The target is a DUF4258 domain-containing protein from a Verrucomicrobiota bacterium, or possibly one domain of it: MKPVYFSHHVAQRMIERGTNRQELERAIRHGRQVPAKAGKVAFRLNLRFEQIWKGKYYGTKQVMAVVSEKADRFVVVTALTFYF

We start from this antibody Fv: VH: DVQLQESGPSLVKPSQTLSLTCSVTGDSDIDYEVSWIRKFPGNRLEYMGYVDSTGITDYNPSLKSRISITRDTSKNQYYLDLNSVTTEDTATYYCANARFDYWGQGTLVTVSA VL: DIVLTQSPATLSVTPGNSVSLSCRASQSVGRFLHWYQQKSHESPRLLIKFASTLESGIPSRFSGSGSGTDFTLSINSVETEDFGMYFCQQDLQEPYTFGGGTKLEIK

Predicted complex (target, then binder):
């Protein structure tokens, strides 16, 4: 199982967007692959949320890890979240 | 690792509903997505659709009026219902994970009077 | 729908020789093009992901190339276990689609 690498910059992005390493790793392991900008690949996963985020209620949170897959690891380039 | 296995009837009459079950074992995960793919006689593969862990589905537009894909969260089972079948629905039916790197062994369903 | 056209439909080869299989997409799929092998009475097996990335556990005699609309699967020095069907598949755009397949058979 390839390890997942997070840079310090990406770690800050995760907090700002309401996600964490565990959610992003699950997306990388089990999520659906989709295209991302600049020809990169992303992995997304829908999670039951049913909470308030920034003042508004949402039923679902989608997490998305944009990665570069290397021979020996996944390198997370950025993280995105969507609430709906 | 994940293991998938299809089960259901091997013979269905025209106009009936084809119903199959995909049982998922191994790395059990409530966030797991399952897709259904079928292979017709003559080796043509067709993506049918998926359901994810939250119940969100996507269906091939060619099947949208006839297909339903659901899950049972308590049994780690996923279901395919295809309504109003004809002999053209005769195929081997597979379930697979979101990335199509794990497949069940497939089950042949023949639609015949 | 994105149509994937595989050629040739059947390819006869003597073990030890090398082959190339073609997959052409009706519109660009970028690198969201994957290759599967399916032997008789087996399920499809992922060989190559994202046009050129070899899946773990797949022999290095398999390789993939291409991007956009034209893709090639190459098998260097075909072995007897390589005979069977080969499919390309795209997942850039729903509905996901498969090519019609190439049958690799012993000459």
């Amino acid at each position: 199982m390839k390890p997942v690498y997070f840079s310090h910059h990406v770690a800050q992005r995760m907090i700002e967007r309401g996600t964490n390493r565990q959610e992003l790793e699950r997306a990388i392991r089990h999520g659906r692959q989709v295209p991302a900008k600049a020809g990169k690949v992303a992995f997304r996963l829908n999670l039951r949320f049913e909470q308030i985020w920034k003042g508004k209620y949402y039923g679902t949170k989608q997490v998305m890890a944009v990665v570069s897959e290397k021979a020996d690891r996944f390198v997370v380039v950025t993280a995105l979240t969507f609430y709906f | 690792d994940v293991q998938l296995q299809e089960s259901g009837p091997s013979l269905v009459k025209p106009s009936q509903t084809l119903s199959l079950t995909c049982s998922v074992t191994g790395d059990s995960d409530i966030d797991y997505e399952v897709s259904w793919i079928r292979k017709f006689p003559g080796n043509r593969l067709e993506y049918m659709g998926y359901v994810d862990s939250t119940g969100i589905t996507d269906y091939n537009p060619s099947l949208k009026s006839r297909i339903s894909i659901t899950r049972d969260t308590s049994k780690n089972q996923y279901y395919l219902d295809l309504n109003s079948v004809t002999t053209e629905d005769t195929a081997t039916y597979y379930c697979a994970n979101a990335r199509f790197d794990y497949w069940g062994q497939g089950t042949l369903v023949t639609v015949s009077a | 729908d994105i149509v994937l056209t595989q050629s040739p439909a059947t390819l006869s080869v003597t073990p030890g020789n090398s082959v190339s299989l073609s997959c052409r997409a009706s519109q660009s799929v970028g690198r969201f093009l994957h290759w599967y092998q399916q032997k008789s009475h087996e399920s499809p097996r992922l060989l190559i992901k994202f046009a050129s990335t070899l899946e773990s556990g797949i022999p290095s005699r398999f390789s993939g190339s291409g991007s956009g609309t034209d893709f090639t699967l190459s098998i260097n020095s075909v072995e007897t276990e390589d005979f069977g069907m080969y499919f390309c598949q795209q997942d850039l755009q729903e509905p996901y689609t498969f090519g019609g397949g190439t049958k690799l058979e012993i000459k």

Binder residues carry HC or LC for the heavy or light chain, and unprefixed residues are the target's. Numbering runs sequentially along each chain. Every structure and outcome here comes from computational prediction, so real binding may differ.

The site is mostly strand, with a helix alongside. Target R32 forms a salt bridge with HC E33, hydrogen-bonds to LC Y96 and lies against HC Y50. The light chain covers Q33, V34, P35 and V41. CDR-H1 aspartates pair with helical R26, while CDR-H2 reaches N46, L47 and F84. We compare each candidate with the reference, the best design so far.

We begin with HC T57I and LC F32Q/E55L/D91N, and the modelled interface deteriorates sharply. LC F32 covers V34, P35 and V41 in the reference, and LC D91 hydrogen-bonds to Q33. Glutamine may suit that hydrophobic patch poorly, but the candidate has no reliable pose to inspect.

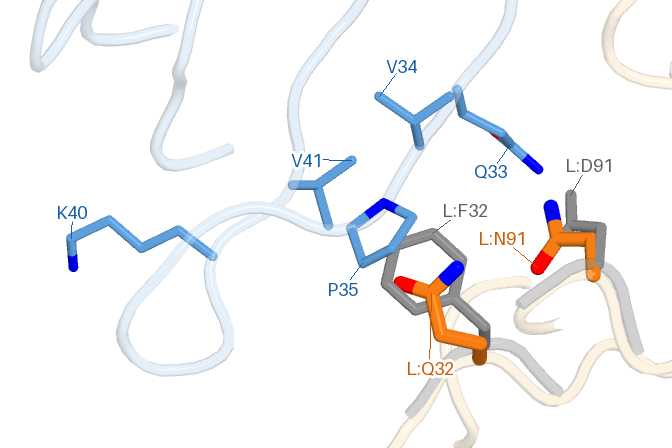
LC F32Q/D91N is overlaid on the reference pose near Q33, V34, P35 and V41, with old side chains gray, new ones orange and target residues blue. In every panel, a dashed line is a polar contact in that particular model; the text follows the consensus of the predictions, so the two can differ.

With HC Y50L/R99W, the modelled interface also deteriorates greatly, and the binder's placement becomes uncertain. The mutations remove a ring lying against R32 and an arginine that hydrogen-bonds to the backbone of A27, I28 and G31. Either loss could matter.

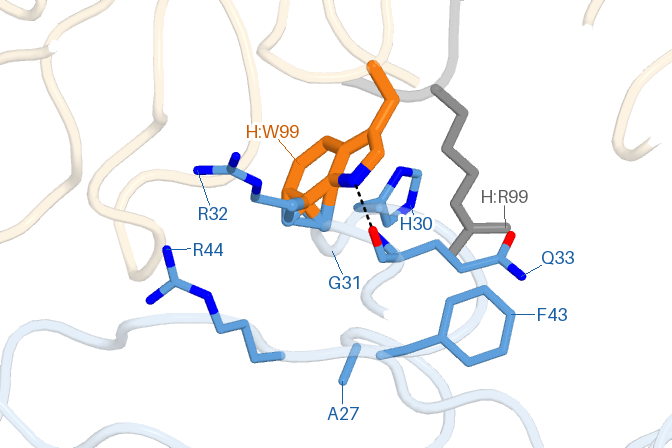
HC R99W is shown with target A27, G31, R32 and F43.

Next is HC R99N with LC E94D, and the modelled interface improves. Asparagine gives up arginine's contacts with A27, I28 and F43, bonding to the backbone of G31 and Q33. HC A98 gains a backbone hydrogen bond to R32, and HC I30 meets H30. The shorter side chain may let CDR-H3 settle against the strand. LC 94 makes no steady contact either way, though it could contribute. Both mutations enter the reference.

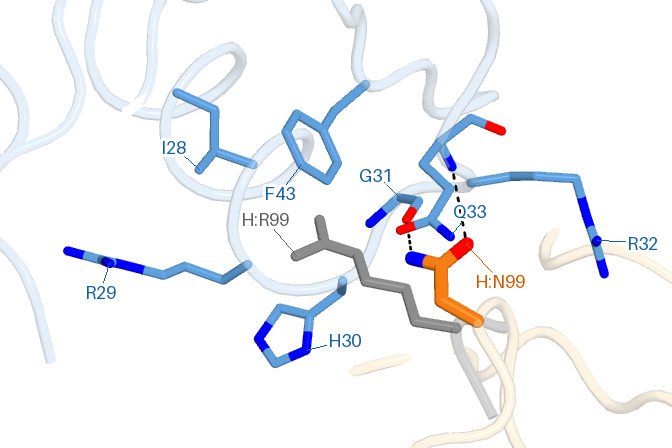
HC R99N is shown with target G31, R32, Q33 and F43.

Combining HC D29I with LC Y96W makes the modelled interface deteriorate severely. HC D29 now only grazes R26 in the reference, whereas LC Y96 hydrogen-bonds to R32. Tryptophan lacks tyrosine's hydroxyl, but without a dependable pose the cause stays open.

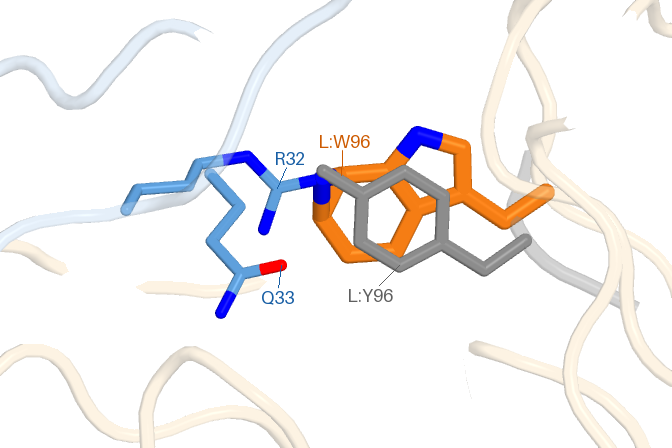
LC Y96W appears beside target R32 and Q33.

With HC D29I and LC F32W/E55L/D91S, the modelled interface improves. Tryptophan keeps the contacts with V34, P35 and V41 and extends onto Q33, although the hydrogen bonds from LC D91 and LC H34 to Q33 disappear. HC D31 gains a salt bridge to R26 and rests against H30 and L45. The other three new residues make no steady contact, so the broader ring is a plausible, though unisolated, cause. All four mutations carry forward.

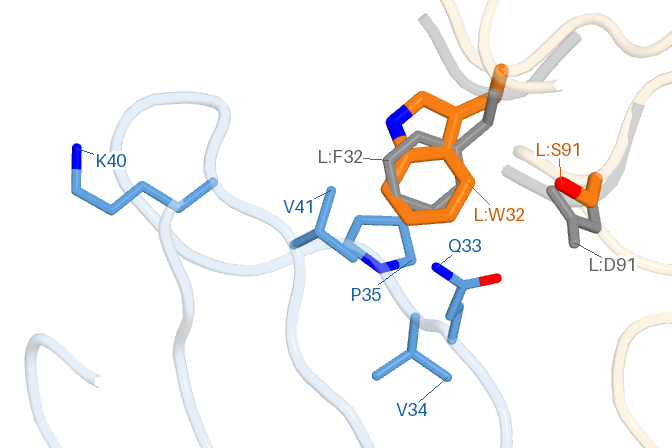
LC F32W/D91S appears with target Q33, V34, P35 and V41.

For HC E33H with LC W32F, the modelled interface deteriorates markedly. Histidine only brushes R32, where glutamate forms a salt bridge, and phenylalanine no longer reaches Q33. HC S35 and HC A98 also lose their hydrogen bonds to R32. A new salt bridge from LC D94 to R32 does not compensate, suggesting that the charge's location matters.

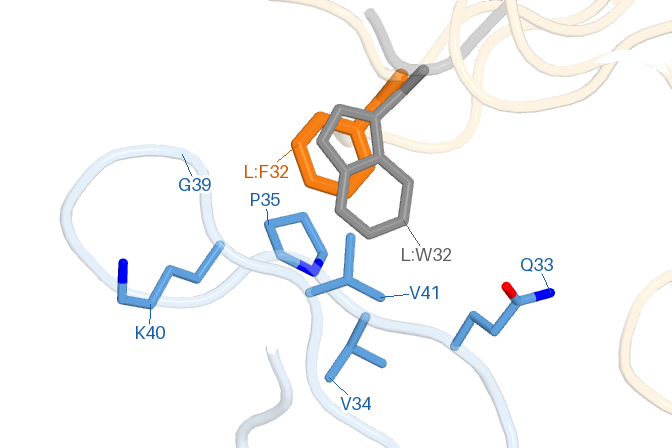
LC W32F is drawn with target Q33, V34, P35 and V41.

HC F100L with LC Y96W leaves the modelled interface about the same. Tryptophan lies against R32 in place of tyrosine's hydrogen bond. R32 also loses its bonds to HC S35 and HC A98 but gains one to HC Y47, so the exchanges may balance. HC 100 has no steady contact in either form. The reference stays.

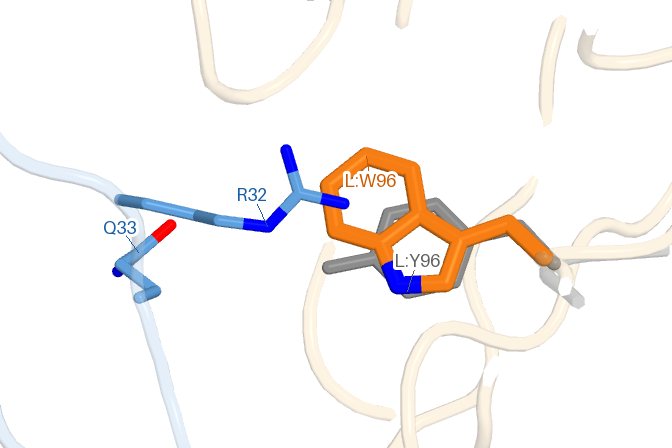
LC Y96W is drawn with target R32 and Q33.

Now take HC Y50H/T54Y with LC R31E/W32V: the modelled interface deteriorates steeply, leaving no trustworthy pose. In the reference, HC Y50 touches R32 and hydrogen-bonds to R44, while HC T54 sits against N46 and L47. Tyrosine might crowd the latter spot, and valine probably cannot span the patch under LC W32.

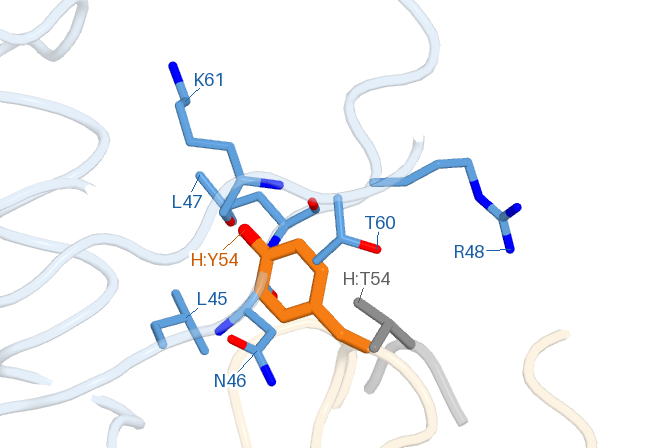
HC T54Y is overlaid on the reference pose near target N46, L47 and R48.

Under HC D58N with LC Y96W, the modelled interface is essentially unchanged, and we keep the reference. HC 58 has no steady contact before or after, and tryptophan again trades a hydrogen bond for packing against R32. Since LC Y96W also features in a severe deterioration on an earlier reference, its tolerance seems to depend on the surrounding sequence.

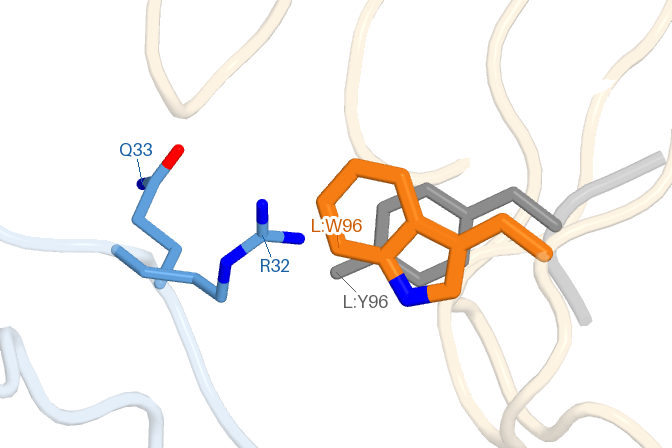
Target R32 and Q33 are shown alongside LC Y96W.

With HC I29D/N99R and LC W32Q/S91N, the modelled interface deteriorates drastically, and no clear placement emerges. The heavy chain returns to its starting residues, giving up asparagine's fit along G31 to Q33. Meanwhile, glutamine again replaces the ring at LC 32, probably sacrificing hydrophobic packing.

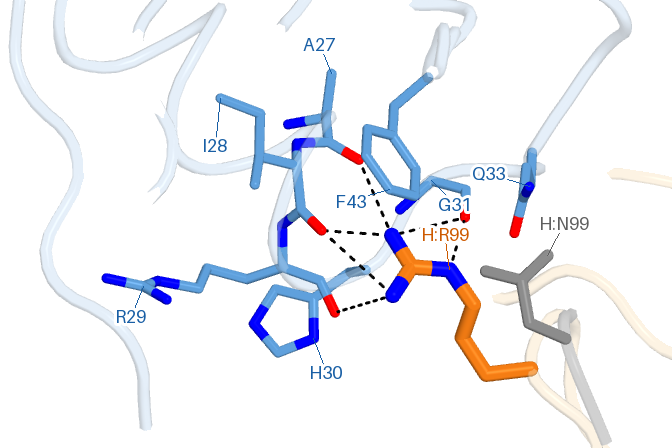
HC N99R is shown with target A27, I28, G31 and Q33.

HC S35Q/S53L makes the modelled interface deteriorate strongly. Glutamine still hydrogen-bonds to R32, and leucine skims L45 and N46 where serine skims N46. HC D31 leaves L45, and R32 exchanges its bond with HC A98 for one with HC Y47. Added bulk may disturb the fit, but these modest shifts hardly explain so large an effect.

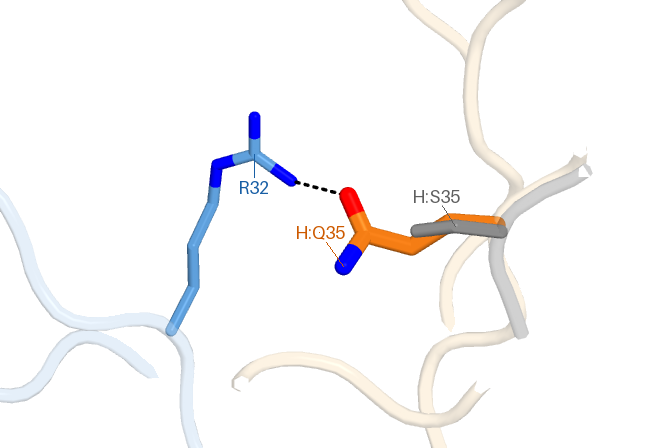
HC S35Q appears beside target R32.

For HC E33D/S35T/D52Y/S53H, the modelled interface deteriorates heavily, with the pose unresolved. Aspartate keeps the charge facing R32 but has less reach, and threonine adds a branch beside it. Tyrosine replaces the small HC D52, which hydrogen-bonds to N46. We cannot separate these effects.

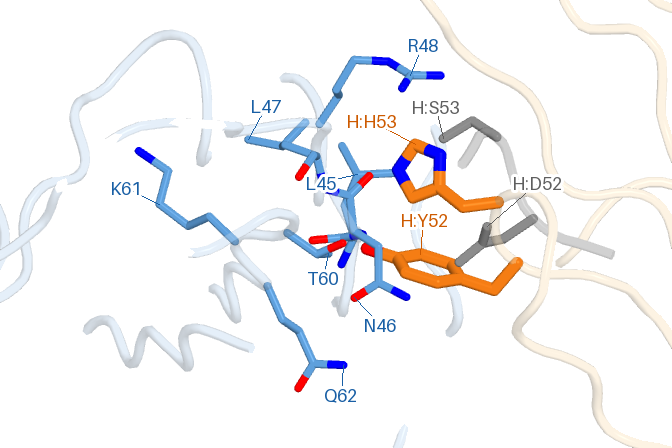
HC D52Y/S53H is overlaid on the reference pose near target L45, N46 and L47.

HC S28Q/S53T/A98N comes with LC W32L, and the modelled interface deteriorates sharply. No reliable pose results. HC A98 nestles against R32, where asparagine may not fit, and leucine offers less surface than tryptophan. The two serines only graze H30 and N46 in the reference.

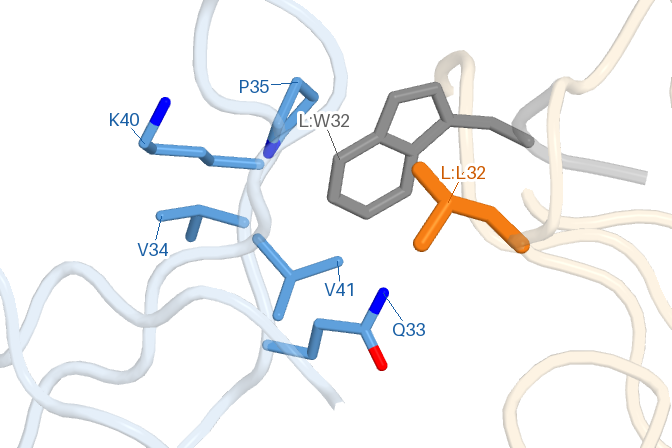
LC W32L is shown with target Q33, V34, P35 and V41.

With HC S28A and LC F50Y, the modelled interface deteriorates. Alanine makes fuller contact with H30 than serine does. Tyrosine retains V41 but swaps packing against Q33 for a hydrogen bond. Perhaps that bond does not repay the cost of taking a hydroxyl out of water, though the contacts leave this unsettled.

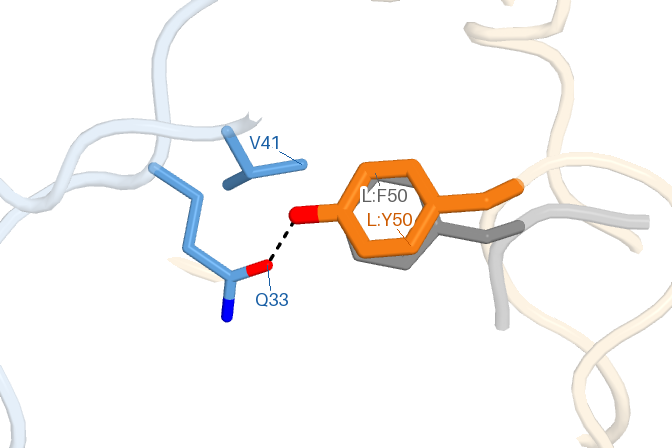
LC F50Y is drawn with target Q33 and V41.

Given HC D31E/N99W, the modelled interface deteriorates greatly. Glutamate preserves the R26 salt bridge but loses H30 and L45. Tryptophan keeps the G31 backbone bond and reaches F43, yet drops the Q33 backbone bond. HC S35 and HC A98 both release R32, suggesting that the larger side chains disrupt a close fit.

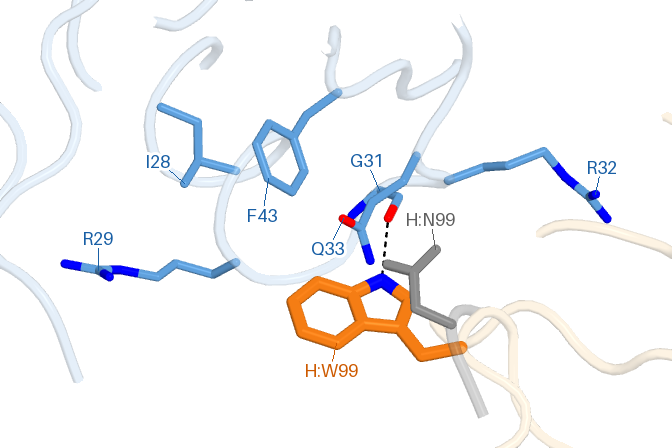
HC N99W appears with target G31, R32, Q33 and F43.

The best design overall carries HC D29I/R99N and LC F32W/E55L/D91S/E94D. Its modelled interface is confidently placed and improves greatly on the start: VH: DVQLQESGPSLVKPSQTLSLTCSVTGDSIIDYEVSWIRKFPGNRLEYMGYVDSTGITDYNPSLKSRISITRDTSKNQYYLDLNSVTTEDTATYYCANANFDYWGQGTLVTVSA VL: DIVLTQSPATLSVTPGNSVSLSCRASQSVGRWLHWYQQKSHESPRLLIKFASTLLSGIPSRFSGSGSGTDFTLSINSVETEDFGMYFCQQSLQDPYTFGGGTKLEIK

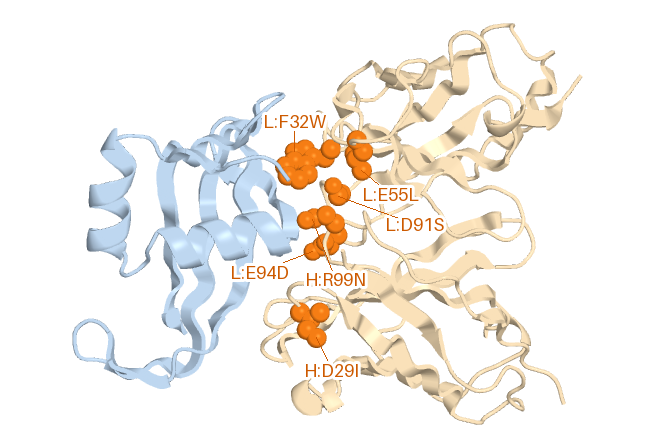
The whole final complex shows the target in pale blue, the binder in pale orange and the side chains that differ from the start as orange spheres.

So what does this target want? The predictions favor surrounding R32 with glutamate at HC 33, small residues at HC 35 and HC 98, and aromatic rings at HC 50 and LC 96. They favor a compact asparagine at HC 99 for the backbone of G31 and Q33, and a broad aromatic at LC 32 over Q33, V34, P35 and V41, supported by LC F50 and LC L92. Around this core, HC D31 pairs with R26, HC D52 with N46 and LC K49 with E69, while HC T54 and HC I56 add packing.

Because the mutations come in groups, the cautions are inferences. The predictions argue against removing the ring at LC 32, weakening the salt bridge from HC 33, placing tryptophan at HC 99, or enlarging the small residues beside R32 and N46.